# Mutating a nanobody against Ilyobacter thioredoxin

The starting design was a 116-residue nanobody set against a strand and a neighbouring helix of thioredoxin from Ilyobacter. Structures and changes in binding all came from computation, not experiment.

Target sequence: MIQLEKDTFEEKVLENKGLVLVDFWSDKCEDCKALLPHVEELSEEFGDKIKFTKFNTIGAMKVAIKQKVLGLPTVAIYKDGEKIYELVKENATKENIKKMINEVL

Starting nanobody: QVQLQESGGGLVQAGGSLRLSCVASGRISGGYTMVWFRQAPGKERKFVAAIKFRNPTYAESVKGRFTISRDNAKNTVHLQMNSLKPEDTAVYYCHSGNRVIEEEYWGKGTQVTVSS

Modelled complex:
Amino acid sequence: MIQLEKDTFEEKVLENKGLVLVDFWSDKCEDCKALLPHVEELSEEFGDKIKFTKFNTIGAMKVAIKQKVLGLPTVAIYKDGEKIYELVKENATKENIKKMINEVL
Amino acid sequence: QVQLQESGGGLVQAGGSLRLSCVASGRISGGYTMVWFRQAPGKERKFVAAIKFRNPTYAESVKGRFTISRDNAKNTVHLQMNSLKPEDTAVYYCHSGNRVIEEEYWGKGTQVTVSS
């Protein structure tokens, strides 16, 4: 799973021609940290079809706010640079993320 | 919690055009299916148009005359209504649904009246 930086987010997500999943997380978010291993497992299952990335919002809140990420965890899918689906907080479970992936494939 | 607010309804002469808008108070992504329904007085609520991601679907009675679109940046869905007929007179409702998280929301509706 690719770790994004605030200066590579635009290139790797917004300028990407395809499906990109972004796991927005924070070192201060215990639910986010608990979710990361599950998203990694999904990346092993679906990584051929969707580019899996993670983005730590610590030190990068301007990027997160610009993408309208107002709660954590947020797992979003972008298609051709447009955010087309997202799951926020308690809705961001492994089961729901897998359902979301299957709806966009 | 999402609230939907329709606008753009009104009185228009037959053959005219109206553009309806539905603004969501919370984020609606492409994964939400956004639907326009309409209800004439004394009738059941009927499907008009839907859009999921960028894929629109239309009722046969409006195909070619109405266009649904969405602006995810503004949390807005539009219904462009051209070549309006008196039988298009109804309250138009915006609906939002997401089957992954089992959520749905309804707007309060906006009146469209098409006069001869």

Residues are numbered sequentially along each chain, without an antibody numbering scheme.

In CDR1, Arg27 formed a salt bridge with target Glu86. In CDR2, Phe53 lay against target Ile84, Tyr85 and Val104, while Lys52 and Arg54 paired with target Glu103 and Glu82. In CDR3, Asn98 hydrogen-bonded to target Tyr85, and Val100 sat between that ring and the helix. Each trial was made from the best design so far, called the working design.

## Trial 1: I28T/T33V/N98D/I101L

With I28T/T33V/N98D/I101L, computed binding went up. In CDR1, Thr28 made a hydrogen bond to target Glu86 that isoleucine's side chain could not offer, while position 33 still had no steady contact. In CDR3, Asp98 kept the hydrogen bond to target Tyr85, and Leu101 added target Leu87 to the existing Asn91 contact. No single mutation could be credited, and all four entered the working design.

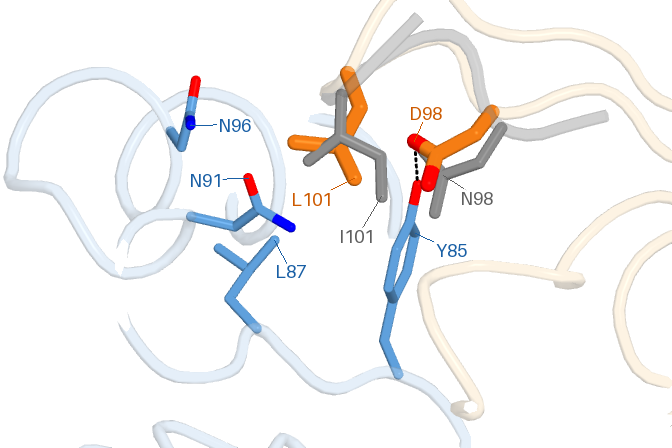
I101L and N98D are shown near target Tyr85, Leu87, Asn91 and Asn96, with old side chains gray, new ones orange and target residues blue. Only one of the repeated predictions is pictured each time, with dashes for its possible hydrogen bonds; the discussion ignores those that don't recur across predictions.

## Trial 2: G30S/F53V

G30S/F53V was expected to hurt. Ser30 in CDR1 only grazed the target strand, much as glycine had. Phe53 had rested on target Lys79 and Ile84, whereas the shorter valine reached only Ile84. That lost packing may explain the decline, though serine could have contributed. The pair was dropped.

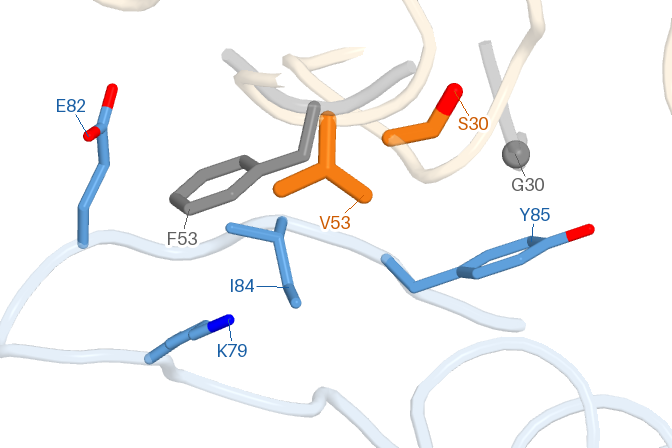
F53V and G30S are shown with target Lys79, Glu82, Ile84 and Tyr85.

## Trial 3: R27Q/F53Q/R54Y/R99H

Computed binding fell sharply with R27Q/F53Q/R54Y/R99H. No reliable pose emerged, so only the old contacts offered clues. Binder Arg27 no longer had a steady partner, but Arg54 had paired with target Glu82, Phe53 had covered target Ile84, and Arg99 had leaned on target Glu103. Losing a salt bridge and an aromatic ring together was plausibly costly, and the variant was discarded.

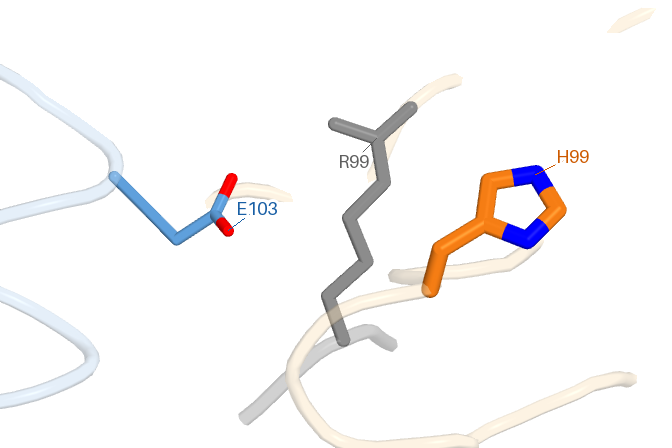
R99H is shown near target Glu103, with the variant laid onto the earlier pose.

## Trial 4: D98G

D98G alone was expected to hurt badly, and the complex could not be modelled with confidence. Glycine removed the binder side chain that had hydrogen-bonded to target Tyr85, and it may also have loosened CDR3. The working design kept Asp98.

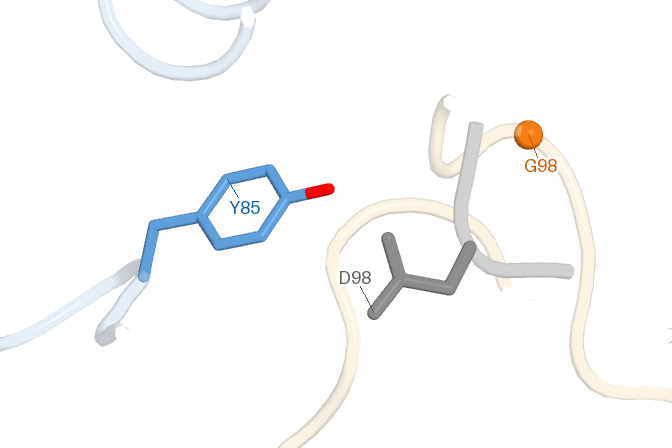
D98G is shown beside target Tyr85, overlaid on the earlier pose.

## Trial 5: T28N/Y32M/F53H/D98E

T28N/Y32M/F53H/D98E sent computed binding far down, leaving the pose uncertain. In the binder, Thr28 had bonded to target Glu86, Tyr32 and Phe53 had shared target Ile84, and Asp98 had held target Tyr85. Glutamate kept the charge at 98 but added length, which may have misplaced it. The effects could not be separated, and none of the mutations was kept.

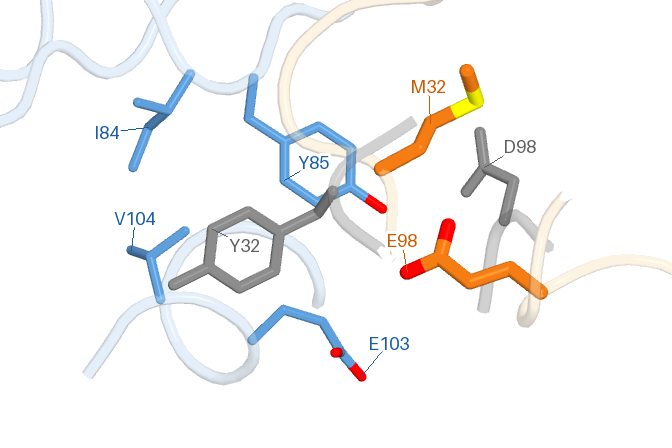
Y32M and D98E are overlaid on the earlier pose, with target Ile84, Tyr85, Glu103 and Val104.

## Trial 6: G30L/D98E

A large drop in computed binding followed G30L/D98E, again without a dependable pose. Binder Gly30 had only brushed target Tyr85 and Glu86, so the likelier cause was a disturbed hydrogen bond between binder position 98 and Tyr85. Both mutations were set aside.

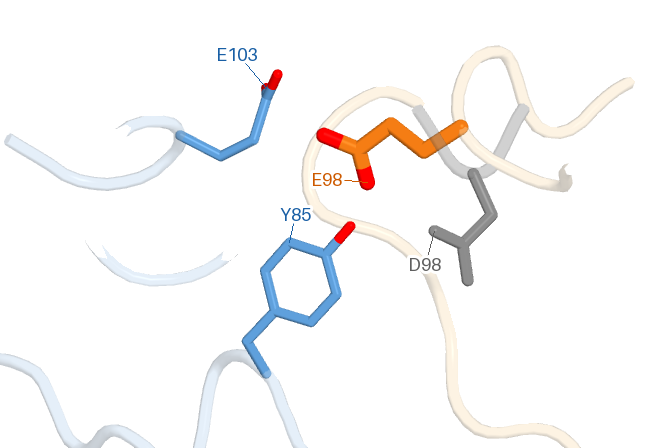
D98E is shown with target Tyr85 and Glu103, laid onto the earlier pose.

## Trial 7: Y32W/D98T/R99P/L101K

Y32W/D98T/R99P/L101K was expected to hurt severely and gave no trustworthy placement. It enlarged the binder ring that had lain on target Ile84 and Tyr85, replaced Asp98, put proline where Arg99 had met target Glu103, and introduced a charge where Leu101 had touched target Leu87. Blame could not be assigned, and the working design stood.

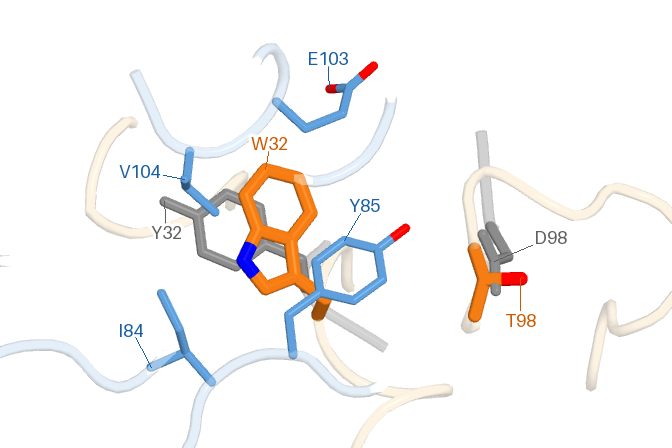
Y32W and D98T are shown with target Ile84, Tyr85, Glu103 and Val104.

## Trial 8: G30D/Y32F/F53V/D98H

With G30D/Y32F/F53V/D98H, computed binding went down steeply and no convincing pose remained. Binder Asp30 would have brought a like charge near target Glu86, Phe32 lacked tyrosine's hydroxyl, and Val53 offered less surface to the target strand. His98 also replaced the small partner of target Tyr85 with a ring. Any of these might have mattered, and all were dropped.

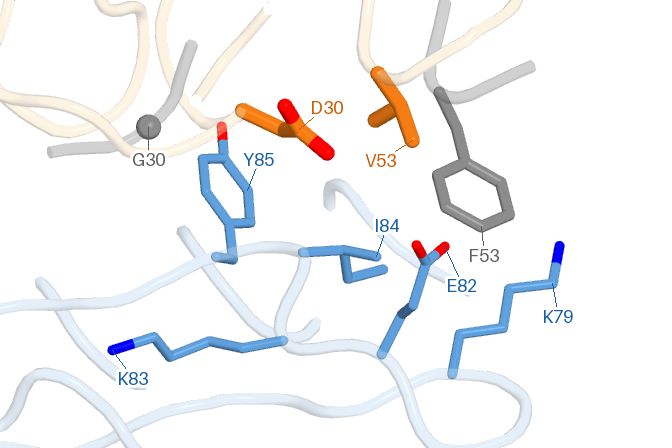
F53V and G30D are shown with target Lys79, Glu82, Lys83, Ile84 and Tyr85.

## Trial 9: G30L

G30L left computed binding about unchanged. Glycine had skimmed the target strand, and leucine found no steady partner, although binder Phe53 and Asp98 gained packing on target Glu82 and Tyr85, respectively. This tolerance pointed to D98E as the main problem in trial 6. Gly30 was retained.

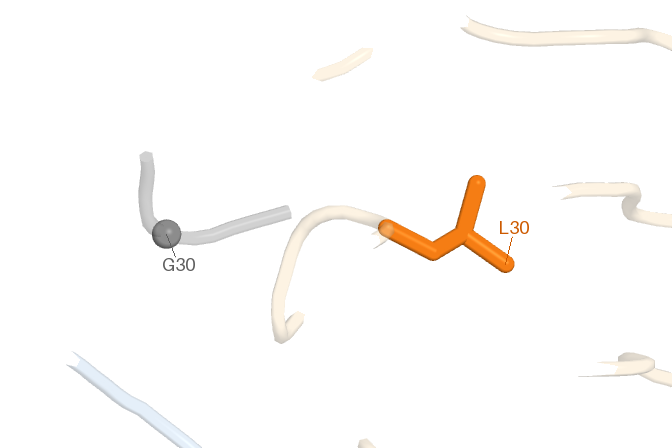
G30L is shown with the old binder laid onto the new pose and no target residue close enough to draw.

## Trial 10: T28L/G30Q/F53W/V100F

T28L/G30Q/F53W/V100F was expected to hurt greatly, and its pose was unresolved. Leucine could not keep the bond from binder Thr28 to target Glu86, and positions 30 and 53 both grew. Binder Val100 had nestled among target Tyr85, Leu87, Asn96, Lys99 and Met100, where a phenyl ring may have been too bulky. The set was not kept.

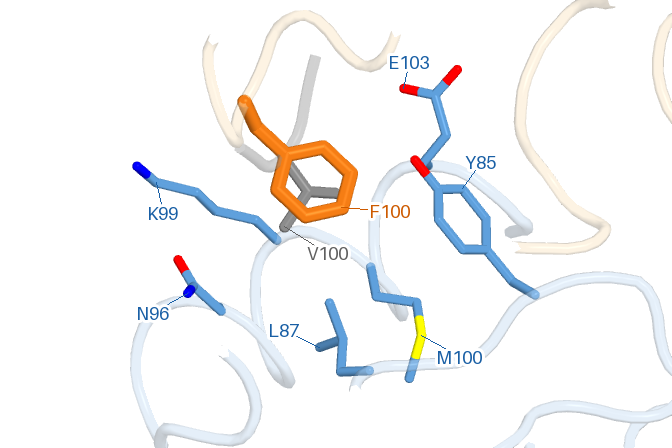
V100F is shown among target Tyr85, Leu87, Asn96, Lys99, Met100 and Glu103.

## Trial 11: S29R/F53L

Computed binding dropped heavily with S29R/F53L, and the binder could not be placed reliably. Binder Ser29 had lightly touched target Tyr85 and Glu86, and a long, positive arginine might have been awkward near target Lys68 and Lys83. Leu53 stayed hydrophobic but lacked the flat ring that had covered target Ile84. Neither was tested alone or carried forward.

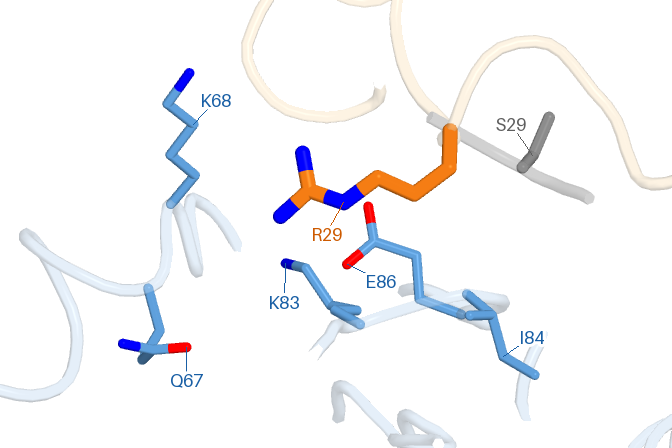
S29R is overlaid on the earlier pose, near target Gln67, Lys68, Lys83, Ile84 and Glu86.

## Trial 12: V100T

V100T by itself lowered computed binding greatly and left no credible pose. Threonine has nearly valine's shape, with a hydroxyl replacing one methyl. The result therefore suggested that the pocket beside target Tyr85, Leu87 and Met100 needed a nonpolar group, since burying a hydroxyl without a partner is costly. Val100 stayed.

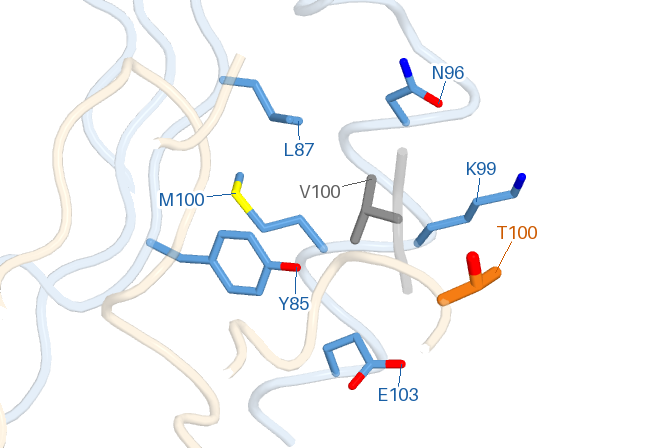
V100T is laid onto the earlier pose, among target Tyr85, Leu87, Asn96, Lys99, Met100 and Glu103.

## Trial 13: K52R/D98I/V100I/L101I

K52R/D98I/V100I/L101I was expected to do great harm, and no firm pose was found. Binder Lys52 had made only slight contact with target Glu103. In CDR3, Ile98 could not hydrogen-bond to target Tyr85 through its side chain, Ile100 added bulk in the pocket, and Ile101 restored the residue that had missed target Leu87. The lost bond might have been enough, and the variant was discarded.

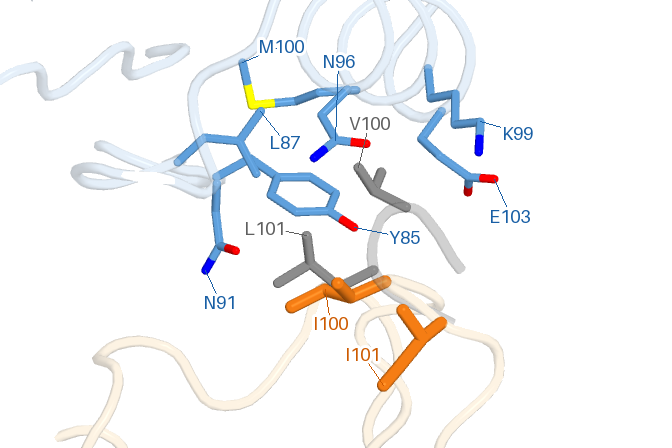
V100I and L101I are overlaid on the earlier pose, with target residues including Tyr85, Leu87, Asn91 and Met100.

## Trial 14: Y32I/G97H

Y32I/G97H was expected to help. In CDR1, Tyr32 had lain on target Ile84 and Tyr85, whereas Ile32 spanned from Tyr85 to Glu103 on the helix. Binder Asp98 also gained packing against Tyr85. His97 in CDR3, like glycine, had no steady target contact, but it may have shaped the loop. The pair, whose effects were not separated, joined the working design.

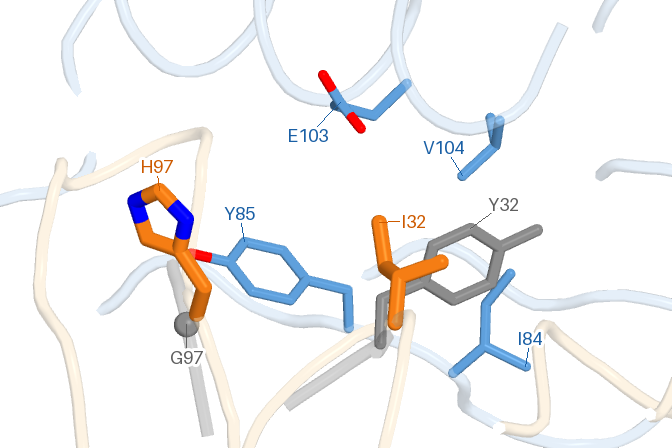
Y32I and G97H are shown with target Ile84, Tyr85, Glu103 and Val104.

## Trial 15: T28I/I32Y/R99P/L101I

Under T28I/I32Y/R99P/L101I, computed binding went down. Three mutations restored starting residues: Ile28 lost a faint contact with target Glu86, Tyr32 only grazed target Tyr85, and Ile101 let go of target Leu87. Pro99 still rested on target Glu103. Binder Lys52 gained a salt bridge and Gly31 a backbone hydrogen bond, but framework Asn72 lost its hold on target Glu82. The looser packing probably outweighed the gains, and the set was dropped.

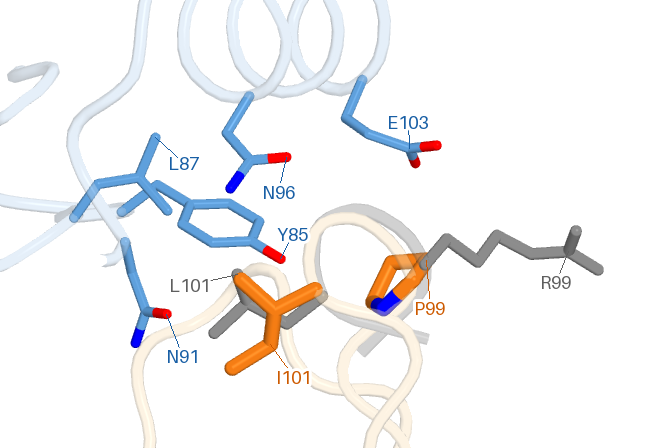
L101I and R99P are shown with target Tyr85, Leu87, Asn91, Asn96 and Glu103.

## Trial 16: R99P

R99P alone raised computed binding. Like arginine, proline lay against target Glu103, which also gained a salt bridge from binder Lys52 and packing from Phe53. Some packing elsewhere was lost, including binder Val100 against target Leu87. Proline may have stiffened CDR3 or made room around Glu103. It was kept, and its benefit suggested that the reversions caused the decline in trial 15.

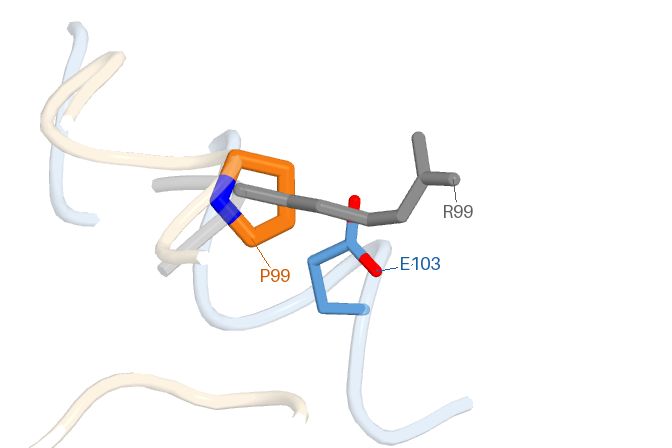
R99P is shown beside target Glu103.

## The resulting design

The best design overall carried I28T/Y32I/T33V/G97H/N98D/R99P/I101L. Its computed binding was far above that of the start, although the modelled interface was only moderately confident.

Final nanobody: QVQLQESGGGLVQAGGSLRLSCVASGRTSGGIVMVWFRQAPGKERKFVAAIKFRNPTYAESVKGRFTISRDNAKNTVHLQMNSLKPEDTAVYYCHSHDPVLEEEYWGKGTQVTVSS

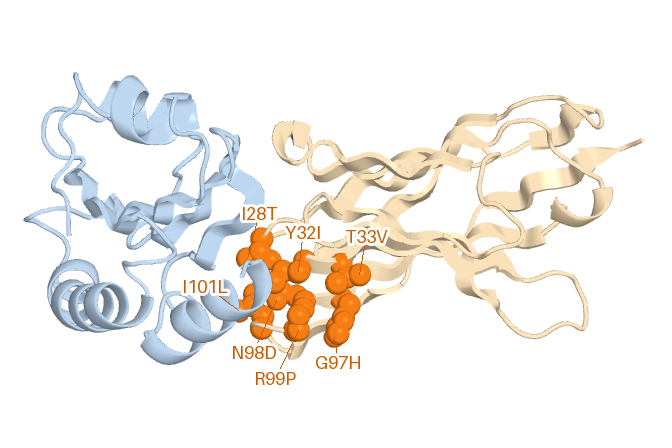
The whole final complex is shown with the target pale blue, the binder pale orange and side chains that differ from the start as orange spheres.

## What the target wants

The predictions favored a binder gathered around target Tyr85 and the adjacent helix. Binder position 98 needed a short hydrogen-bonding side chain, with aspartate in the best design, and position 100 a compact, nonpolar valine. Proline was favored at 99. Ile32 and Leu101, each introduced alongside other mutations, extended packing to target Glu103 and Leu87, respectively.

In CDR2, the predictions favored keeping Phe53 over target Ile84, although it was never mutated alone. Around this core, binder Lys52, Arg54 and Glu102 supplied complementary charges for target Glu103, Glu82 and Lys99.

The clearest predicted hazards were removing or lengthening the side chain of binder Asp98 and putting a polar group at binder position 100.